Client: The target is a C-type lectin domain-containing protein from Mytilus.

Target sequence: MAKQLFTCLLYVSILVSVYSDCPLGFMRFQESCYAILPVKVSWAEALRLCQAFQAKLAWIDSAIEDKFIEGMLNRYHDSIATAEVWMGGTDMLIEGIWVWADTLKPFTYTNWFPGEPNNEHGQHCLGLFRDKGFKWDDNRCELKMAPLCKAT

Starting minibinder: KKKKKKKKLKKKMKELLKRFKKLAEENPSAKPYYKAIEFLMNIVDENDDFDEDDLKKIVIWMDSFLDDLIEQLKKK

Modelled complex:
């Protein structure tokens, strides 16, 4: 009984944190908040820009999350001026080993467009193809793309 | 004409930035949002490859974001 009451109080605290409003301009999905910014930036600029909005360049942990992101980005499709959307994935530390920049943890879930990653011309940064269902592509990190920011 | 339209859009962005700055001076909770918008503006100012349509989208977004911030501040 006391253990269940303590667990309930912790659960309420966790629920309040989970149900907190997203940062201004972000859309909620489950425990996370997302925003696509209407500015084309290099991958390095995308990292810093998301941090300025108290977020991080987004990562994707599951098919359910990926489906939500696809749906969100389709709603903003006409507002996305760039061929791809930047995500927080990279293999620049060890070529062929893709990690999320925030945690340096290897990818577990992936949704590469068929034939990707192909690592043509030093393509070490993760983008989502706007016009190929937002499936994953490796691309040159200096290209200017709209970033997807994620906050928890 | 294109250069003149882009100059007008950049002037609007600077006017919006000033409004964010004023909100941040009056409301400490708005300061992180002002800093983020300032950082975005620096990226736009440092890059030549933003065309008229790019700038229009940014202006529309900044204007909407400012309205949302003002509304959020009223609820306090």
């Amino acid at each position: 009984m006391a253990k269940q009451l303590f667990t309930c109080l912790l659960y309420v605290s966790i629920l309040v944190s989970v149900y907190s409003d997203c940062p201004l301009g972000f859309m909620r999905f489950q425990e996370s908040c997302y925003a696509i910014l209407p500015v084309k930036v290099s991958w390095a600029e995308a990292l810093r820009l998301c941090q300025a909005f108290q977020a991080k360049l987004a990562w994707i942990d599951s098919a359910i999350e990926d489906k939500f992101i696809e749906g969100m980005l389709n709603r903003y499709h006409d507002s996305i001026a760039t061929a791809e959307v930047w995500m927080g994935g990279t293999d620049m530390l060890i070529e062929g080993i893709w990690v999320w920049a925030d945690t340096l943890k290897p990818f577990t879930y992936t949704n590469w467009f068929p034939g990707e990653p192909n690592n043509e011309h030093g393509q070490h940064c993760l983008g989502l193809f706007r016009d190929k269902g937002f499936k994953w592509d490796d691309n040159r990190c200096e290209l200017k793309m709209a970033p997807l920011c994620k906050a928890t | 004409k294109k250069k003149k339209k882009k100059k007008k859009l950049k002037k609007k962005m600077k006017e919006l930035l000033k409004r964010f700055k004023k909100l941040a001076e009056e409301n400490p909770s708005a300061k992180p949002y002002y800093k983020a918008i300032e950082f975005l503006m620096n990226i736009v100012d440092e890059n030549d490859d933003f065309d008229e349509d790019d700038l229009k989208k940014i202006v529309i977004w900044m204007d909407s974001f400012l309205d949302d911030l003002i509304e959020q501040l009223k609820k306090k």

Consultant: All structures and binding effects discussed here are computed, not measured.

Client: What do I43D and D49S do? Binder I43 touches target V41, E45 and L49, while binder D49 hydrogen-bonds to target K40 through its backbone.

Consultant: Computed binding falls sharply, and the model cannot place the binder reliably. Aspartate probably suits neither the greasy patch nor acidic target E45, though D49S may contribute. The starting design remains the template, the best so far, on which each variant is built.

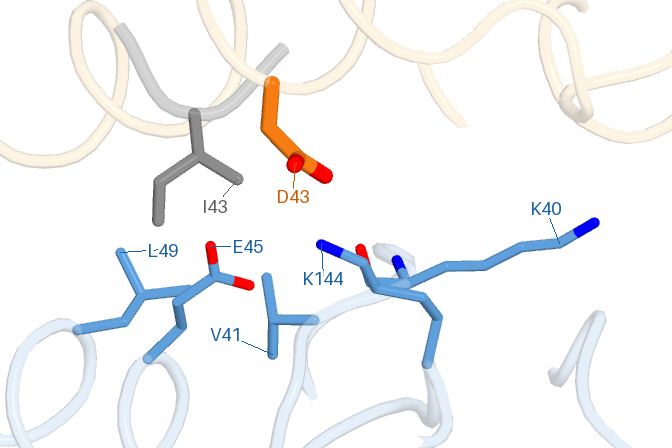
I43D near target V41, E45 and L49, with the old side chain gray, the new one orange and target residues blue. The close-ups each come from a single predicted structure, whose polar contacts are dashed; some don't hold up in repeat predictions, and the text doesn't count them.

Client: And F39Y with I43K? Binder F39 lies against target R48, L49 and A52, the last two also being nonpolar like much of I43's patch.

Consultant: This variant is less likely to bind, by the model. The tyrosine keeps the same neighbors, but the lysine loses target L49. Position 43 may prefer hydrocarbon to either charge, although the changes aren't separated.

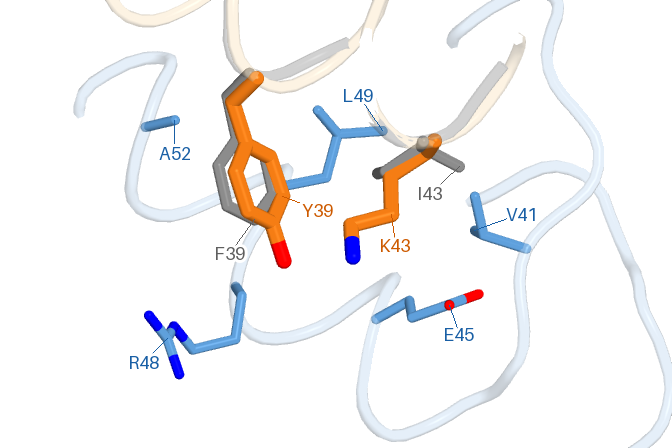
F39Y and I43K beside target V41, E45, R48, L49 and A52.

Client: What about K57F and L69F? Binder K57 only grazes target P38, D78, S79 and A81; L69 rests on target L24.

Consultant: They are expected to reduce affinity greatly. F57 meets target P38 and S79, and F69 retains target L24, but binder D68 loses that leucine and I43 loses target E45. Either ring might disturb the fit.

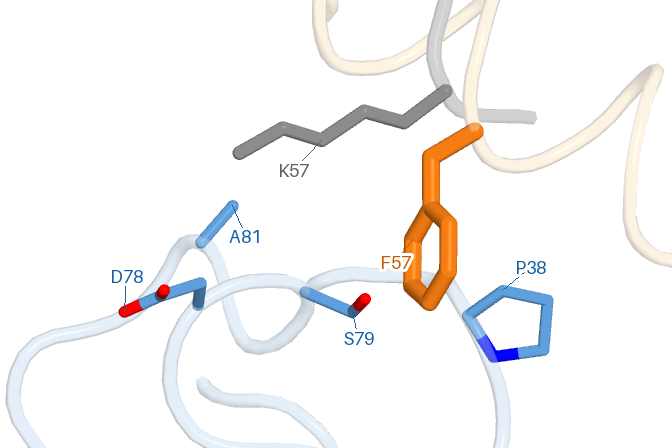
K57F among target P38, D78, S79 and A81.

Client: Suppose L69F comes with L40V and D54Q. Binder L40 contacts target V39, and D54 forms a salt bridge with target K40.

Consultant: Computed binding drops steeply. The valine keeps target V39, while the glutamine hydrogen-bonds to target K40 and touches A81. L69F is common to this loss and the previous one, making it a suspect, but it never appears alone.

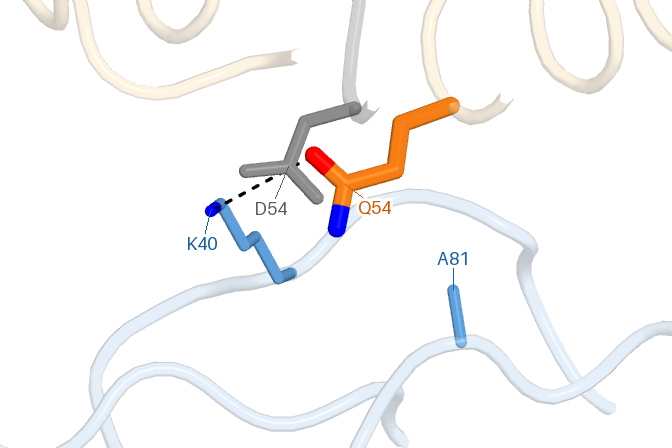
D54Q with target K40 and A81.

Client: How about A36G and K57R? Binder A36 sits against target A52 and F53, and K57 has only its glancing contacts.

Consultant: Computed binding hardly moves, so the template stays. Glycine just skims the alanine's patch, and arginine reaches target A81. The alanine's methyl group seems dispensable, unless the effects cancel.

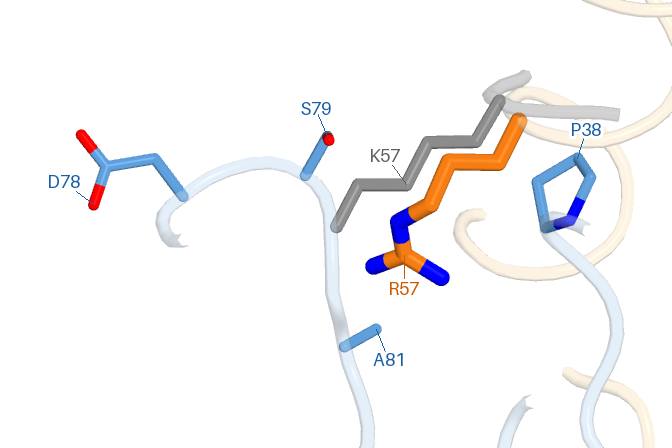
K57R near target P38, D78, S79 and A81.

Client: What happens with F50Y and D54E? Binder loop residue F50 covers target V39 and K40, the lysine that D54 pairs with.

Consultant: The pair is expected to enhance affinity, and both changes enter the template. Tyrosine keeps the ring's contacts and adds a hydrogen bond to the backbone of target K40. The longer glutamate preserves the salt bridge and reaches target A81, while binder D49 also pairs with the lysine. A fuller grip around that residue plausibly explains the gain.

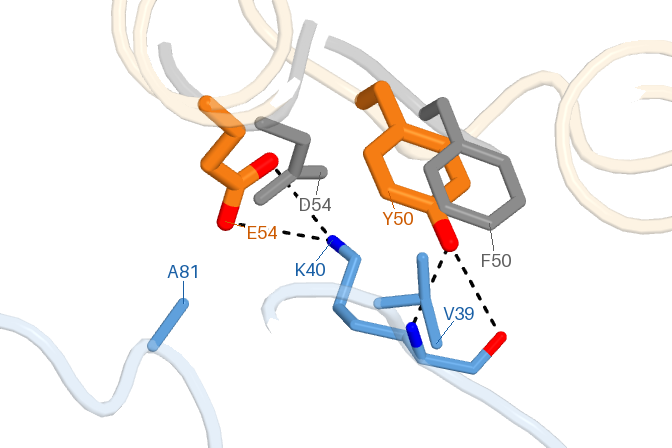
F50Y and D54E around target V39, K40 and A81.

Client: Then Y50Q, E54W and W61V? Binder Y50 and E54 hold target K40, and W61, in helix 3, lies on target P38 and F53.

Consultant: By the model, binding becomes far less likely, with no dependable placement of the binder. Losing the rings at 50 and 61 along with the acid probably removes too much support at once.

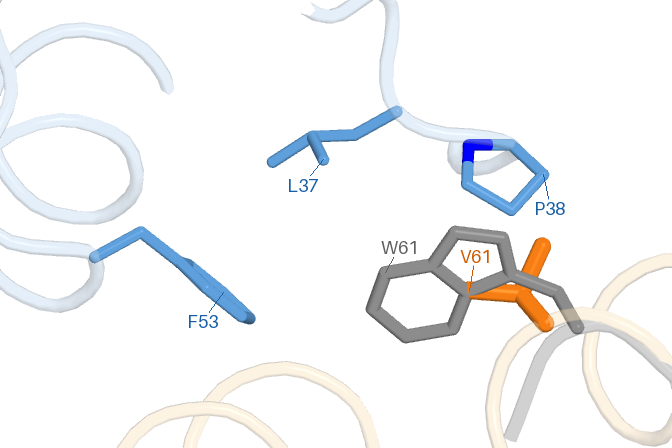
W61V laid onto the earlier design's pose, with target L37, P38 and F53.

Client: What of A36D and D68E? The binder's alanine faces target A52 and F53, and its aspartate touches target L24.

Consultant: Computed binding goes down heavily. E68 still touches target L24, but D36 loses target A52, and neighboring binder I37 loses target F53. Since glycine is tolerated at 36, I suspect the trouble is a larger, charged group against a nonpolar surface.

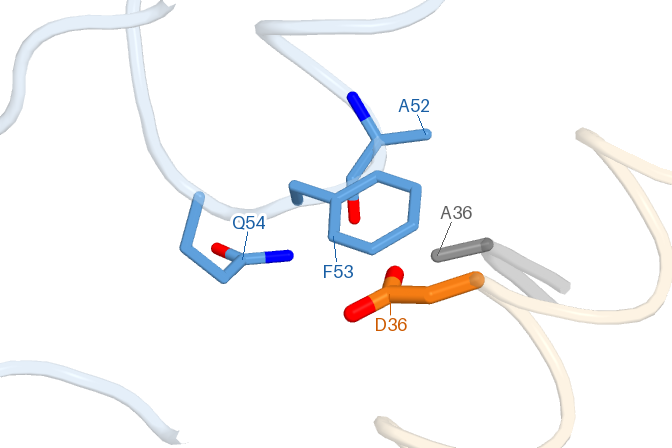
A36D beside target A52, F53 and Q54.

Client: And L40M with V44T? Binder L40 now contacts target V39, L49 and F53, whereas V44 only brushes target V39.

Consultant: Expected affinity is about the same, and neither is kept. Methionine retains target V39 and L49, and threonine stays marginal. A flexible hydrophobic chain apparently substitutes adequately at 40.

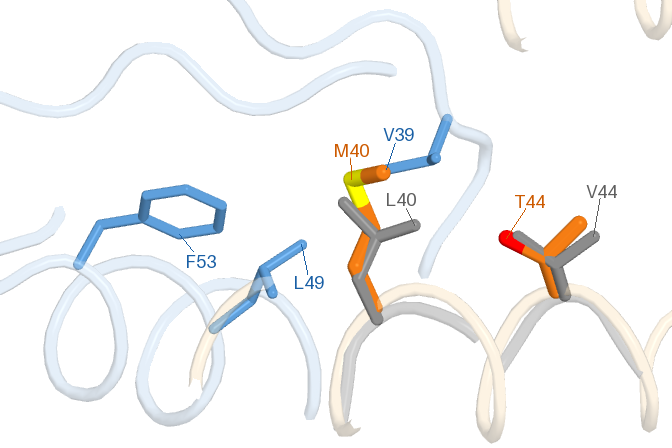
L40M and V44T near target V39, L49 and F53.

Client: What follows from F39L, F65Y and D68L? Binder F39 touches target R48 and L49, F65 touches target L24 and F53, and D68 touches target L24.

Consultant: Computed binding goes up, and all three join the template. Each keeps its partners, and binder W61 gains target L37. Leucine at 68 should suit the greasy target L24 better than an acid does, but no change can be credited individually.

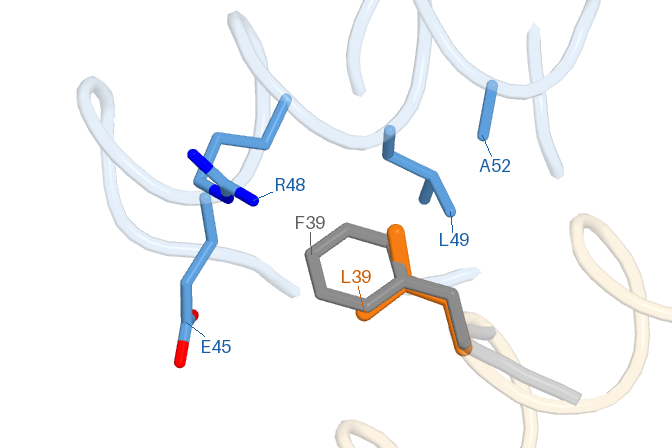
F39L beside target E45, R48, L49 and A52.

Client: Now Y65F and L68V? Binder Y65 and L68 both rest on target L24, with Y65 also on target F53.

Consultant: The model makes this one less likely to bind. Both replacements keep those partners, though binder I58 loses target P38. The contacts explain little; the tyrosine's hydroxyl or the leucine's reach may matter, and valine is also less comfortable in a helix.

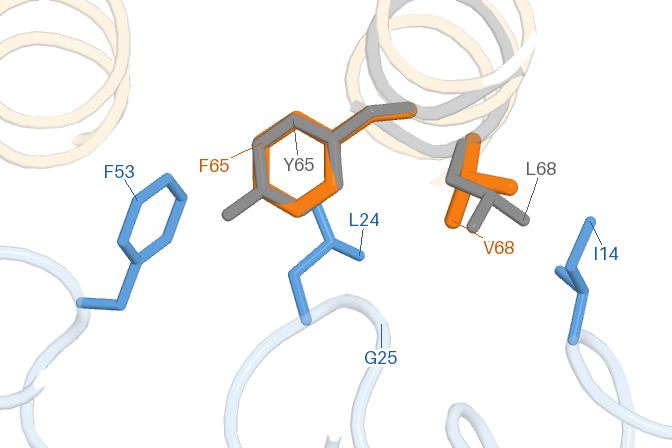
Y65F and L68V near target L24, G25 and F53, with the old binder laid onto the new pose.

Client: How do K18D, I43L and Q72R fare? Binder K18 has no lasting target contact, I43 touches target V41 and E45, and Q72 touches target L24.

Consultant: Computed binding is essentially level, leaving the template unchanged. D18 stays off the interface, the leucine adds target L49, and the arginine hydrogen-bonds to the backbone of target C22. This fits a preference for hydrocarbon at 43, and shows that extra contacts needn't improve the prediction.

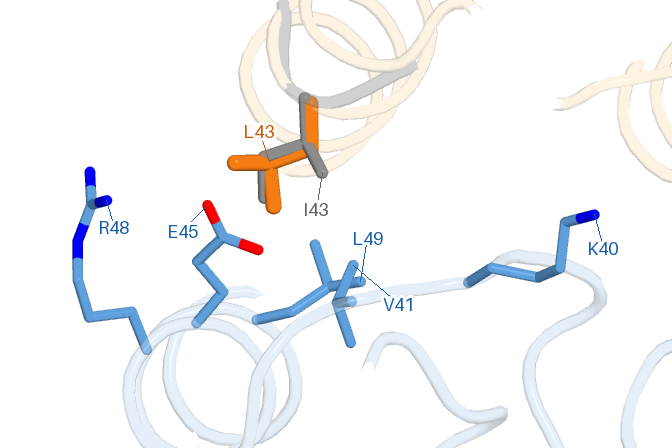
I43L among target K40, V41, E45, R48 and L49.

Client: What about L40M, K57L and W61F? Binder L40 contacts target V39 and F53, K57 grazes target D78 and S79, and W61 spans target L37, P38 and F53.

Consultant: The variant is about as likely to bind as the template, by the model, and isn't adopted. Methionine adds target L49, leucine meets target S79, and phenylalanine keeps the tryptophan's partners. A smaller aromatic ring seems sufficient at 61.

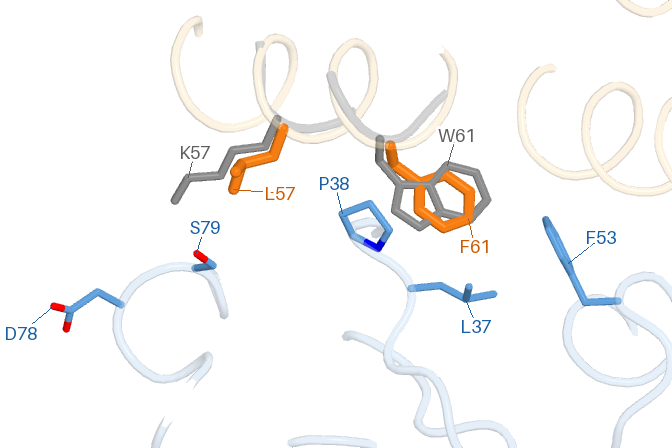
W61F and K57L with target L37, P38, F53, D78 and S79.

Client: And L39G, I58E and Y65H? Binder L39 lies on target R48 and L49, I58 on target P38 and V39, and Y65 on target L24 and F53.

Consultant: A large reduction in affinity is expected, and the binder shifts position. Glycine has no stable contact, glutamate moves to target A81, and histidine to target Y76. Binder A36 and I37 also lose target F53. Stripping hydrophobic surface from both contacting helices probably unseats them.

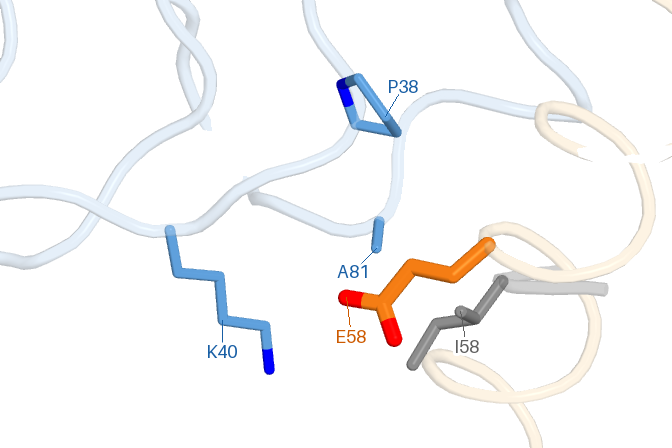
I58E near target P38, K40 and A81, with the old binder laid onto the new pose.

Client: What do K14Q, D51T and E54Q do? Binder K14 and D51 make no persistent target contact; E54 pairs with target K40 and touches A81.

Consultant: There is no real change in computed binding, so the template stands. Q14 and T51 remain uninvolved, while the glutamine at 54 hydrogen-bonds to target K40 and keeps A81. A neutral polar partner appears adequate, perhaps because binder D49 also offers the lysine a charge. That points away from D54Q as the cause of the earlier loss.

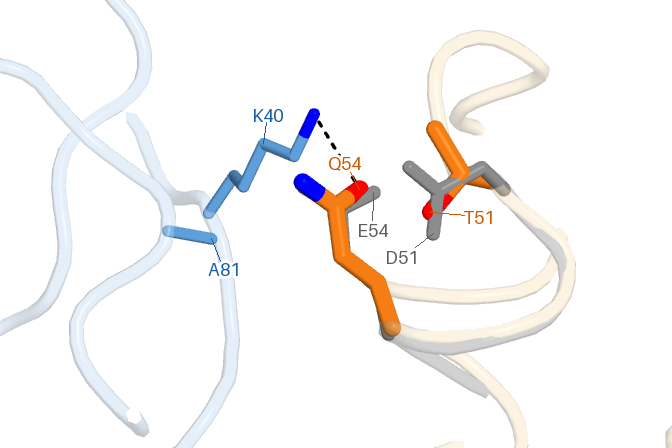
E54Q and D51T with target K40 and A81.

Client: How about Y50W and I58G? Binder Y50 hydrogen-bonds to the backbone of target K40, and I58 covers target P38 and V39.

Consultant: Computed binding declines. Tryptophan touches target V39 and K40 but lacks that hydrogen bond, glycine scarcely reaches target P38, and binder D49 loses its salt bridge. Either the missing hydroxyl or the gap at 58 could be responsible.

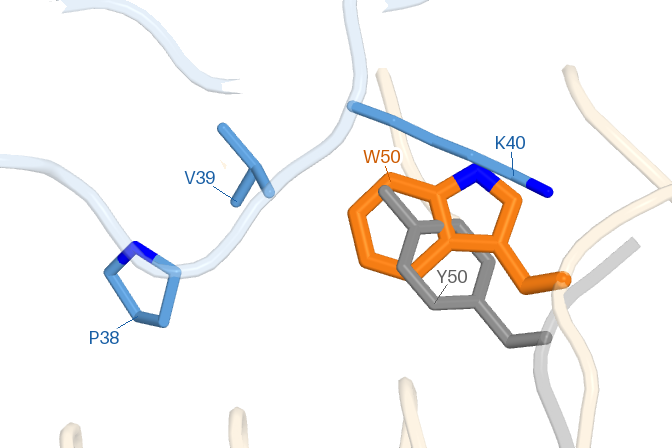
Y50W beside target P38, V39 and K40.

Client: What if I58V accompanies W61F? Binder I58 and W61 share target P38, with I58 also on target V39 and W61 on target L37 and F53.

Consultant: Expected affinity holds steady, and the template is retained. Valine makes only light contact, while phenylalanine again keeps the tryptophan's partners. Modest trimming seems acceptable here if both residues stay hydrophobic.

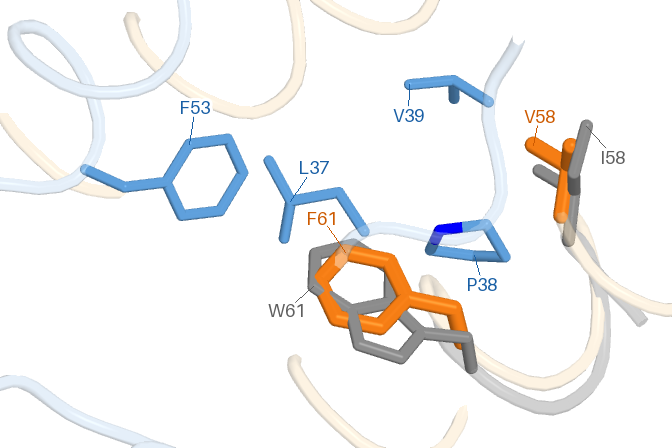
W61F and I58V near target L37, P38, V39 and F53.

Client: And Y33E with K57L? Binder Y33 leans on target L24, and K57 skims target D78 and S79.

Consultant: By the model, the likelihood of binding is much the same. Glutamate only brushes target L24 and Q54, while leucine contacts target P38 and S79. Both positions appear peripheral.

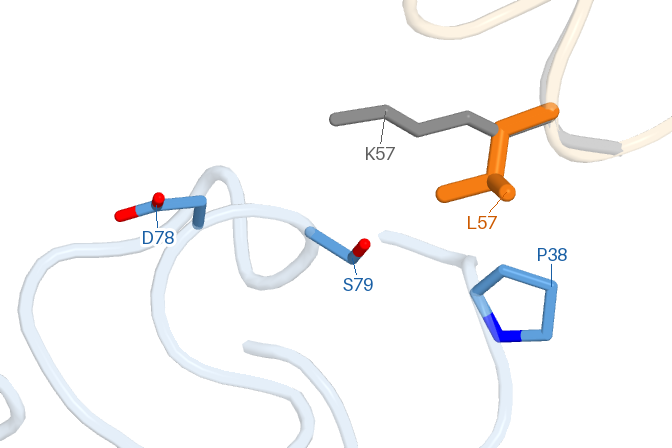
K57L near target P38, D78 and S79.

Client: Which design comes out best overall?

Consultant: The template carrying F39L, F50Y, D54E, F65Y and D68L, which is more likely to bind than the start, by the model, and has a confidently predicted interface.

Final sequence: KKKKKKKKLKKKMKELLKRFKKLAEENPSAKPYYKAIELLMNIVDENDDYDEDELKKIVIWMDSYLDLLIEQLKKK

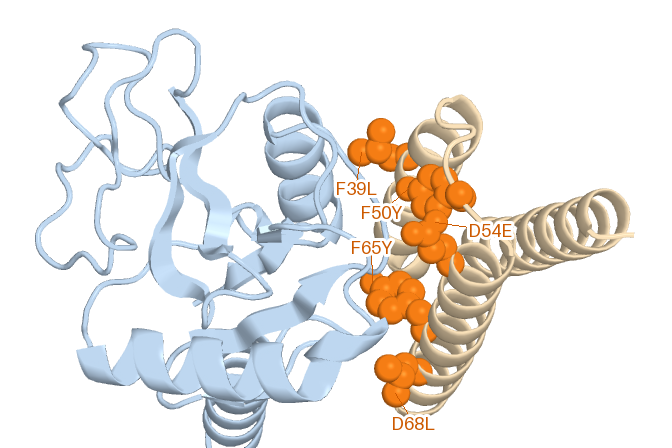
The final complex, with the target pale blue, the binder pale orange and side chains that differ from the start as orange spheres.

Client: So what does this target want from a binder?

Consultant: The predictions favor a hydrophobic face with a polar grip on target K40. In binder helix 2, they favor a small residue at 36 against target A52 and F53, and nonpolar chains at 37, 39, 40 and 43 over the surface around target V39, V41, L49 and F53. In helix 3, they favor isoleucine or valine at 58, an aromatic ring at 61 over target L37, P38 and F53, and tyrosine at 65 with leucines at 68 and 69 around target L24. Target K40 is best served by binder D49, Y50, and glutamate or glutamine at 54.

Variants with charge at 36, 43 or 58, glycine at 39 or 58, or phenylalanine at 57 or 69 all lower computed binding. Those changes always come with others, so they are things to avoid provisionally.